# Reshaping a nanobody against a MaoC-like protein

The target was a MaoC-like domain-containing protein from Mycobacteriales.

Target sequence: MVTLACVHVEPTVVFAEDLRVGHEYQLGAHTVTEAELLDFARQWDPQGFHVDAEIAAAGAFGGLIASGIHTIAVFQRLAVRDVFDAWSVIAGRRLVEVAFLHPVRPDDTLTGSMVIDDIVFDDRARALVTGTAIMVNQKNRPVLRTVVELFVRSRS

Starting nanobody: QVQLQESGGGLVQAGGSLRLSCAASGSISNIFQMGWYRQAPGKEREQVAGIDDDGYKSYADSVKGRFTISRDNDTVYLQMNSLKPEDTAVYYCAAYVAPEDTYYPFFEYWGQGTQVTVSS

Predicted starting complex, target first:
């Protein structure tokens, strides 16, 4: 008996020539629970309004908000999972711009999109790919905009 | 500049209700957070409730279950039920404004305050 586990669909490896300027990718969902928010902030960004509900409630944010660095990490996780994992990525080059547009609250669900802005081939069998990403919360309010650069292999 | 106008304070018996409102006006386009603070004689000002532009709400522990904050654009309301004498204070409306670019500091605006007195 041949099980269906023995039949697989070969993943299509995406090279730089397969990419198109203007193509929009949808990023999946991630819910930032209060526990995750506190765990991240305590380790990586322990400002009072990220780790202490009383301090946060007394200030301009009116309650806990996630570290902006945490929001970048959520973007990267979703981008890898839903987009870059299929690409022949060599390496990230830069976060060209990072704008924190609105606070992220405990239990917010973040989704997003990324658009390819530019693809520049060089003489090293690769291209520099530039993309703009927007992350939004469950109310469709933008919380993060970032412009990223990465190198992707060409076929030749 | 943002101007805040509170209304709805007054004298009420313990167990009663009041509804405060605060309207923001002026030359700004976007208020991130509005809220209510209170100060009783001889005490420091404390946060009562807040609400942001996405409807995220916060409450002091002492008012949870009794007070409800709500917001309609640039007007914020505080429904105060089951009032107790310890709720007696001047209640201040506050608004926190983020300019067009979120890299800039928040600006903070305060109303003049409205007296709430809860008699036994």
């Amino acid at each position: 008996m041949v099980t269906l586990a023995c039949v697989h669909v070969e993943p299509t490896v995406v090279f730089a020539e397969d990419l198109r300027v203007g193509h929009e990718y949808q990023l999946g969902a991630h819910t930032v629970t209060e526990a995750e928010l506190l765990d991240f902030a305590r380790q990586w960004d322990p400002q009072g309004f990220h780790v202490d509900a009383e301090i946060a409630a007394a200030g301009a944010f009116g309650g806990l908000i996630a570290s902006g660095i945490h929001t970048i990490a959520v973007f990267q996780r979703l981008a890898v999972r839903d987009v870059f994992d299929a690409w022949s990525v060599i390496a990230g080059r830069r976060l060209v711009e990072v704008a924190f547009l609105h606070p992220v609250r405990p239990d917010d669900t973040l989704t997003g999109s990324m658009v390819i802005d530019d693809i520049v081939f060089d003489d090293r069998a690769r291209a520099l790919v530039t993309g703009t990403a927007i992350m939004v919360n469950q109310k469709n309010r933008p919380v993060l905009r970032t412009v990223v650069e990465l190198f992707v292999r060409s076929r030749s | 500049q943002v101007q805040l106008q509170e209304s709805g304070g007054g004298l009420v018996q313990a167990g009663g209700s009041l509804r405060l409102s605060c309207a923001a006006s002026g030359s700004i386009s976007n208020i991130f957070q509005m809220g209510w603070y209170r100060q009783a004689p001889g005490k420091e000002r404390e946060q009562v409730a807040g609400i942001d532009d996405d409807g995220y709400k916060s409450y002091a522990d002492s008012v949870k279950g009794r007070f409800t904050i709500s917001r309609d654009n640039d007007t914020v309301y505080l429904q105060m039920n089951s009032l107790k004498p310890e709720d007696t204070a001047v209640y201040y409306c506050a608004a926190y404004v983020a300019p067009e670019d979120t890299y800039y500091p928040f600006f903070e605006y305060w109303g003049q305050g409205t007296q709430v007195t809860v008699s036994s």

The site included target loops around A60–G62, H102–R105 and N137–R141, which offered hydrophobic surface, backbone groups and positive charge. Numbering runs sequentially along each chain, without an antibody scheme. All structures and binding effects here were computed, not measured. Each trial made swaps in the incumbent, the best binder so far.

## 1. D53N/F106Y

Binder D53, in CDR2, hydrogen-bonded to target H102 and held target R141 through a salt bridge and a backbone hydrogen bond. Binder F106, in CDR3, rested against target A60 and F61.

The pair was predicted to be tolerated, without gain, so the incumbent stayed. N53 kept only the backbone bond, and Y106 only the A60 contact. The contacts did not explain why these losses cost so little.

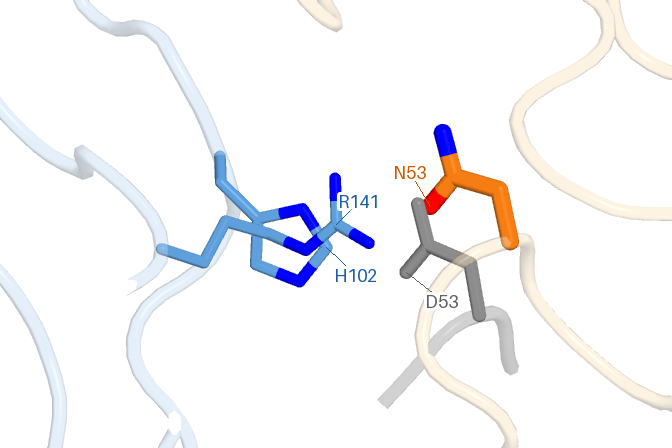
D53N beside target H102 and R141, with the old side chain gray, the new one orange and target residues blue. Dashes in these pictures mark polar contacts in a single prediction; the description keeps to bonds found in a majority of the models.

## 2. Q33R/T102S

In CDR1, binder Q33 only grazed target A60, F61, G62 and R105. In CDR3, binder T102 brushed target F100.

Computed binding went up sharply, and both swaps entered the incumbent. R33 hydrogen-bonded to the backbone of target A60 and lay against F61, while S102 stayed marginal. Arginine's reach plausibly outweighed its closeness to positively charged target R105, although this trial alone could not separate the swaps.

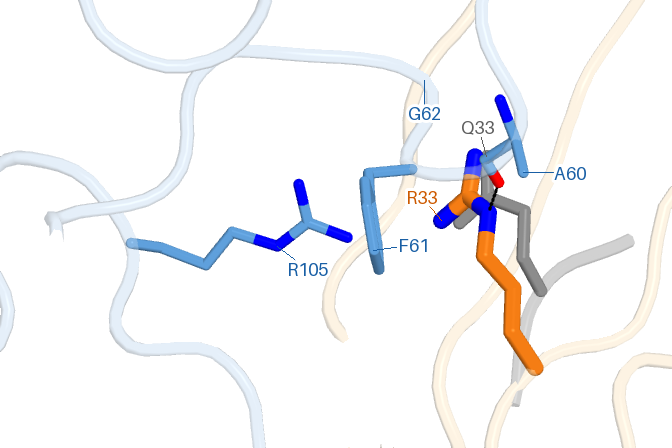
Q33R with target A60, F61, G62 and R105.

## 3. D52R/Y56N

In CDR2, binder D52 touched target H102 and formed a salt bridge with target R105, against which binder Y56 also leaned.

The swaps were predicted to be very damaging and were dropped. R52 bonded to the backbone of target G62 but put positive charge beside R105, and N56 made no lasting contact. Charge repulsion, lost aromatic packing or both could have been responsible.

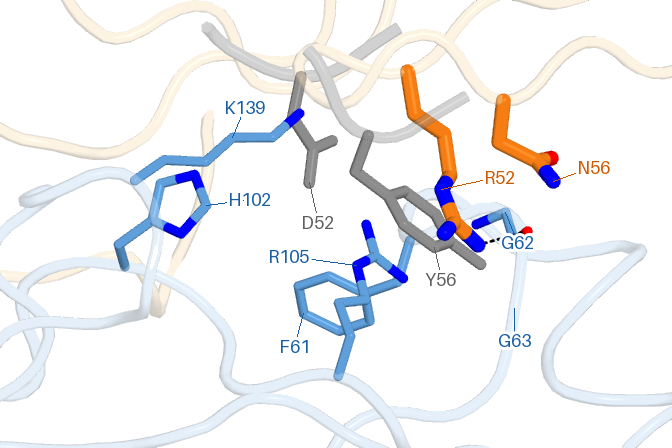
D52R/Y56N near target G62, H102 and R105.

## 4. Y56W

Binder Y56, which lay against target R105, received a larger ring system.

Computed binding was essentially unchanged, and tyrosine was retained. W56 preserved the R105 contact and also reached target G62. Either aromatic face apparently suited the arginine, with little to gain from extra surface.

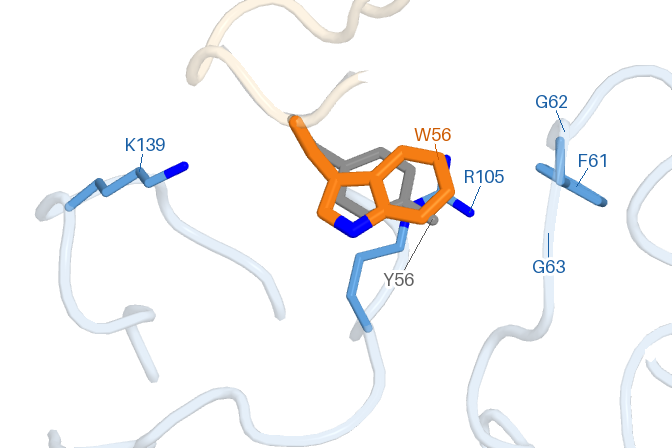
Y56W alongside target G62 and R105.

## 5. D52E

This swap lengthened binder D52, the partner of target H102 and R105, while conserving its charge.

Computed binding went down steeply, so aspartate stayed. E52 kept the salt bridge and hydrogen-bonded to H102, but binder F32 lost target F61, binder D54 lost its packing against target R141, and binder S58 lost its bond to target G62. Accommodating the extra methylene probably displaced these neighbors.

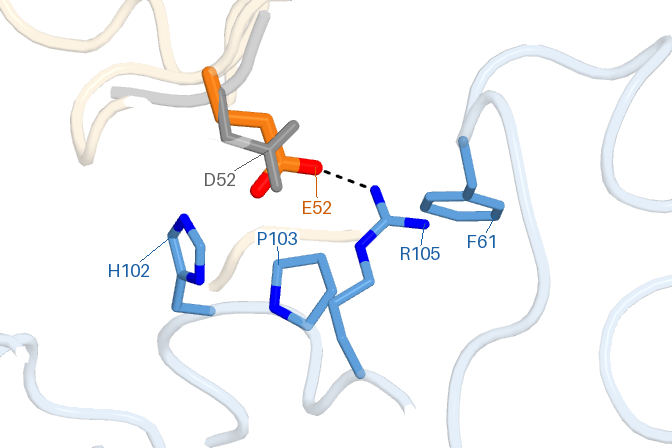
D52E among target F61, H102, P103 and R105.

## 6. N30S/S102D

Binder N30, in CDR1, skimmed target R141, and binder S102 made only faint contact with target F100 and L101.

The combination was predicted to be damaging and was discarded. S30 had no stable partner, while D102 sat loosely by target A99, F100 and L101. A carboxylate may have been unwelcome beside those nonpolar residues, but N30S could also have contributed.

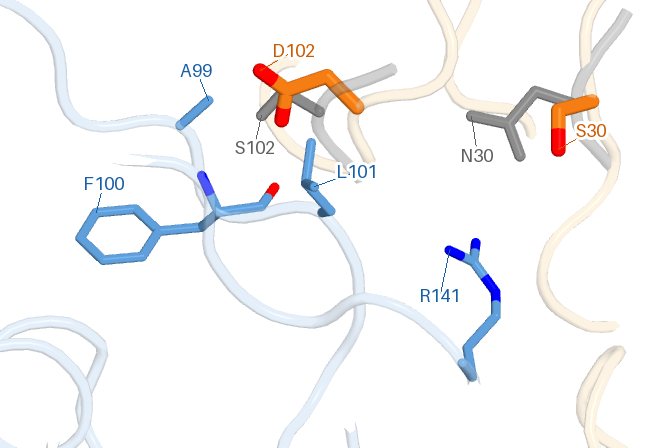
N30S/S102D with target A99, F100, L101 and R141.

## 7. Y103R

Binder Y103, in CDR3, nestled among target F61, F100, L101, H102 and P103, its backbone hydrogen-bonded to that of F100.

Arginine was predicted to be severely damaging, and the incumbent stood. R103 scarcely reached F100, and the backbone bond disappeared. Binder Y104 picked up target F61 and F100, but this apparently could not replace a ring seated in the largely hydrophobic patch.

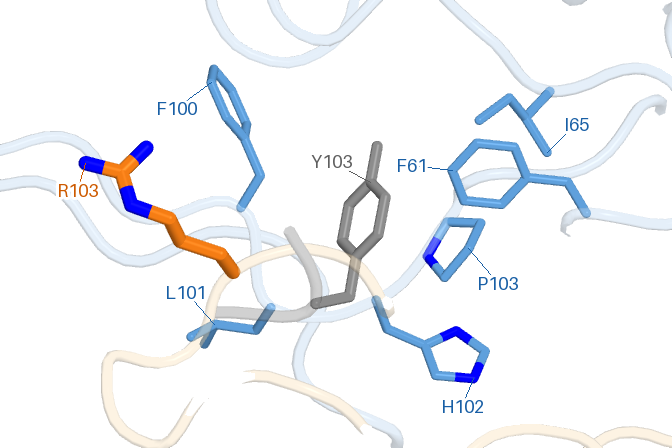
Y103R against target F61, I65 and F100–P103.

## 8. F106M

The ring of binder F106 covered target A60 and F61; methionine offered a flexible hydrophobic chain instead.

Computed binding went far down, and phenylalanine was kept. M106 touched the same residues, yet hydrogen bonds from binder R33 to target A60 and binder D54 to target N137 vanished. The rigid ring may have braced the wider interface.

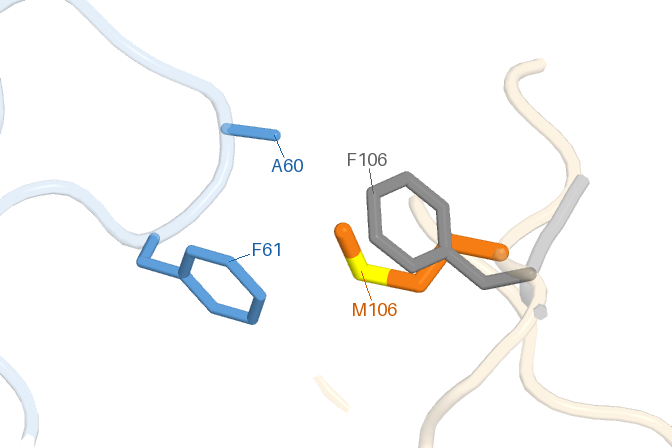
F106M next to target A60 and F61.

## 9. S102T

Binder S102, in glancing contact with target F100 and L101, was returned to the original threonine.

The swap was predicted to be advantageous and gave a new incumbent, still carrying R33. T102 now packed against the target strand at A99 and F100. Its added methyl group likely suited that nonpolar surface, suggesting that serine had been a passenger in trial 2.

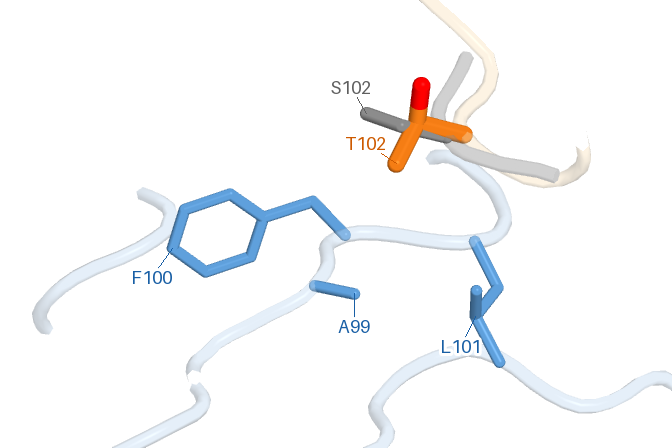
S102T beside target A99, F100 and L101.

## 10. Y96M

Binder Y96, in CDR3, sat against target A60.

Methionine was predicted to be tolerated, but brought no advantage and was not adopted. M96 contacted target A60 and F61, while binder R33 lost its bond to A60 and binder F106 its packing there. The new hydrophobic contact may have balanced those losses.

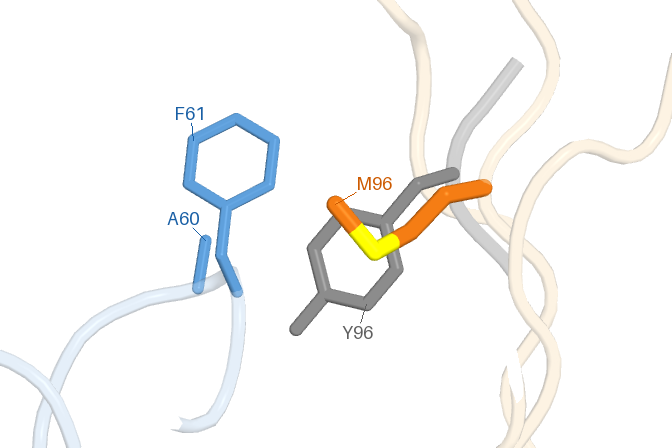
Y96M with target A60 and F61.

## 11. Y103K

Lysine replaced binder Y103, which spanned target F61 and F100–P103 and paired with the F100 backbone.

Computed binding went down heavily, so tyrosine remained. K103 packed against F100 alone, without the backbone bond. As with arginine, a flexible, charged chain seemed a poor substitute for a broad ring.

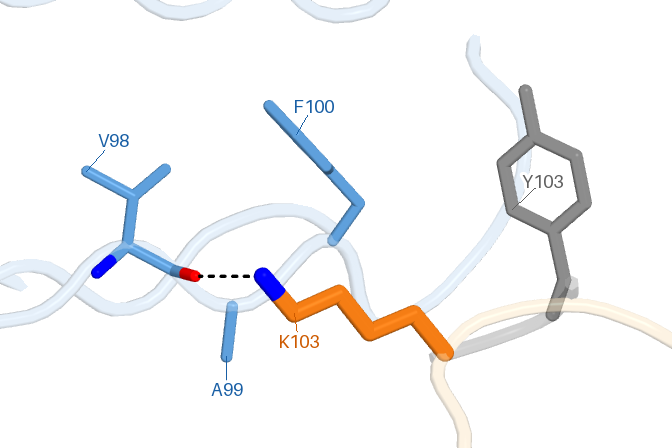
Y103K near target V98, A99 and F100, with the old binder laid onto the new pose.

## 12. Y56L/T102S

Binder Y56 leaned on target R105, and binder T102 on target A99 and F100.

Together the swaps were predicted to be highly damaging, and neither was kept. L56 still touched R105 and S102 bonded to the F100 backbone, but binder D52 and D53 let go of target H102. Trial 9 suggested that serine explained some of the decline; leucine was never tested alone.

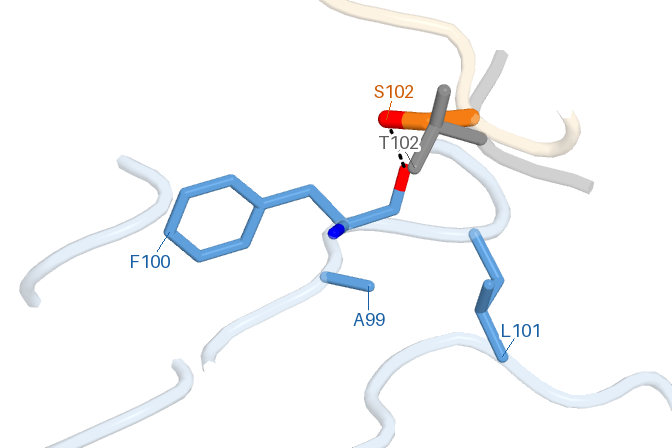
T102S alongside target A99, F100 and L101.

## 13. R33Y

Binder R33 bonded to the backbone of target A60 and lay on target F61, close to the like charge of target R105.

With tyrosine, computed binding went down greatly, and arginine held its place. Y33 contacted target F61 and G62 but lacked the A60 bond, while binder D101 and T102 lost their packing against target L101 and A99, respectively. Relieving the repulsion apparently mattered less than arginine's fit along the loop.

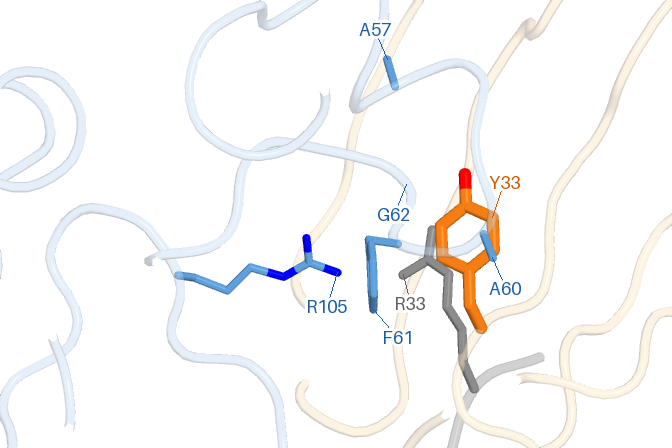
R33Y among target A57, A60, F61, G62 and R105.

## 14. Y96S

Binder Y96, resting on target A60, was shortened to serine.

This was predicted to be strongly damaging, leaving the incumbent in place. S96 made no persistent target contact, and binder R33 lost its bond to A60. Because the tolerated methionine had also lost that bond, missing hydrophobic bulk was the likelier cause.

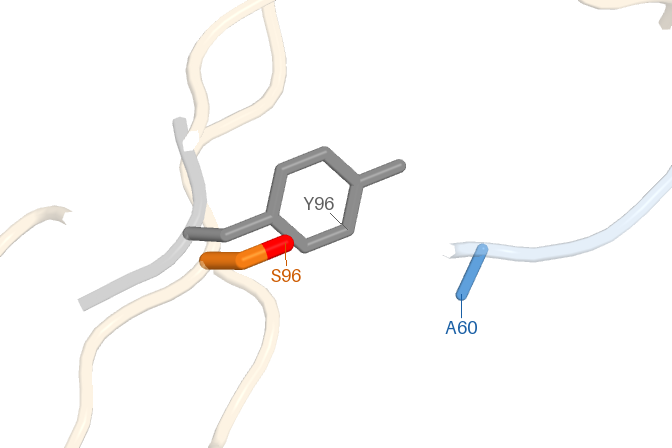
Y96S beside target A60.

## 15. G55V

Binder G55, in CDR2, lay just within reach of target K139.

Computed binding went down, and the swap was set aside. V55 still only brushed K139, while binder D54 lost its backbone hydrogen bond to that residue. Glycine may have allowed a turn that branched valine strained.

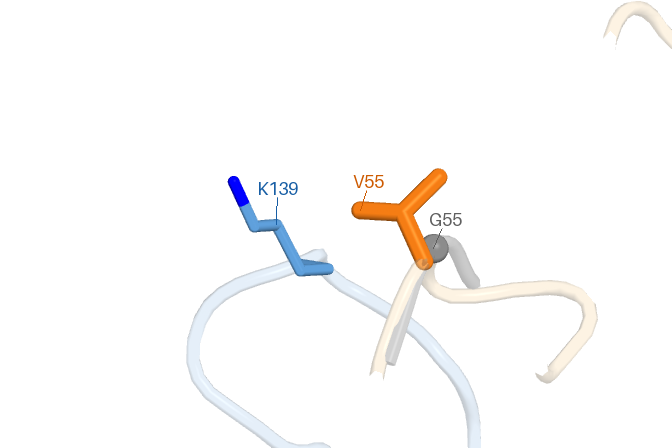
G55V near target K139.

## The resulting design

The best design was the incumbent from trial 9: QVQLQESGGGLVQAGGSLRLSCAASGSISNIFRMGWYRQAPGKEREQVAGIDDDGYKSYADSVKGRFTISRDNDTVYLQMNSLKPEDTAVYYCAAYVAPEDTYYPFFEYWGQGTQVTVSS

It differed from the start only by Q33R, so that swap accounted for its large rise in computed binding. Its interface was predicted with confidence.

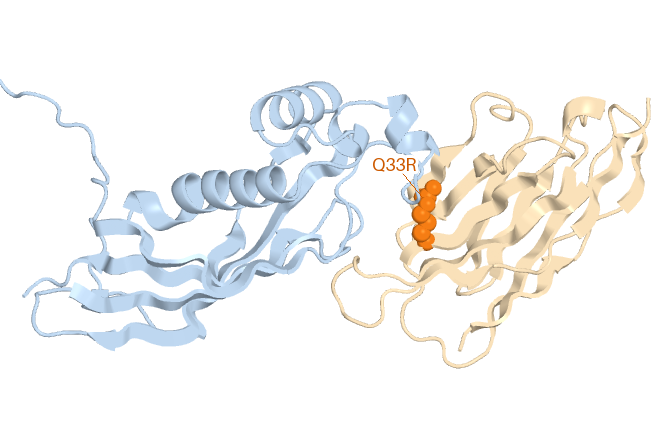
The whole final complex, with the target pale blue, the binder pale orange and the Q33R side chain as orange spheres.

## What this target wants from a binder

Along the target's A60–G62 loop, the predictions favored a long hydrogen-bond donor, arginine, at binder position 33, an aromatic ring at 106, and hydrophobic bulk, tyrosine or methionine, at 96. Against target A99–P103, they favored binder T102 and the broad ring of Y103.

Facing target R105, they preferred a short acid, aspartate, at binder position 52 and accepted tyrosine or tryptophan at 56. Glycine fared better than valine at 55. The salt bridge from binder D53 to target R141 appeared dispensable, at least alongside F106Y.

The predictions argued against positive chains at binder position 103, a longer acid at 52, tyrosine at 33, methionine at 106, and shrinking 96 or 102 to serine.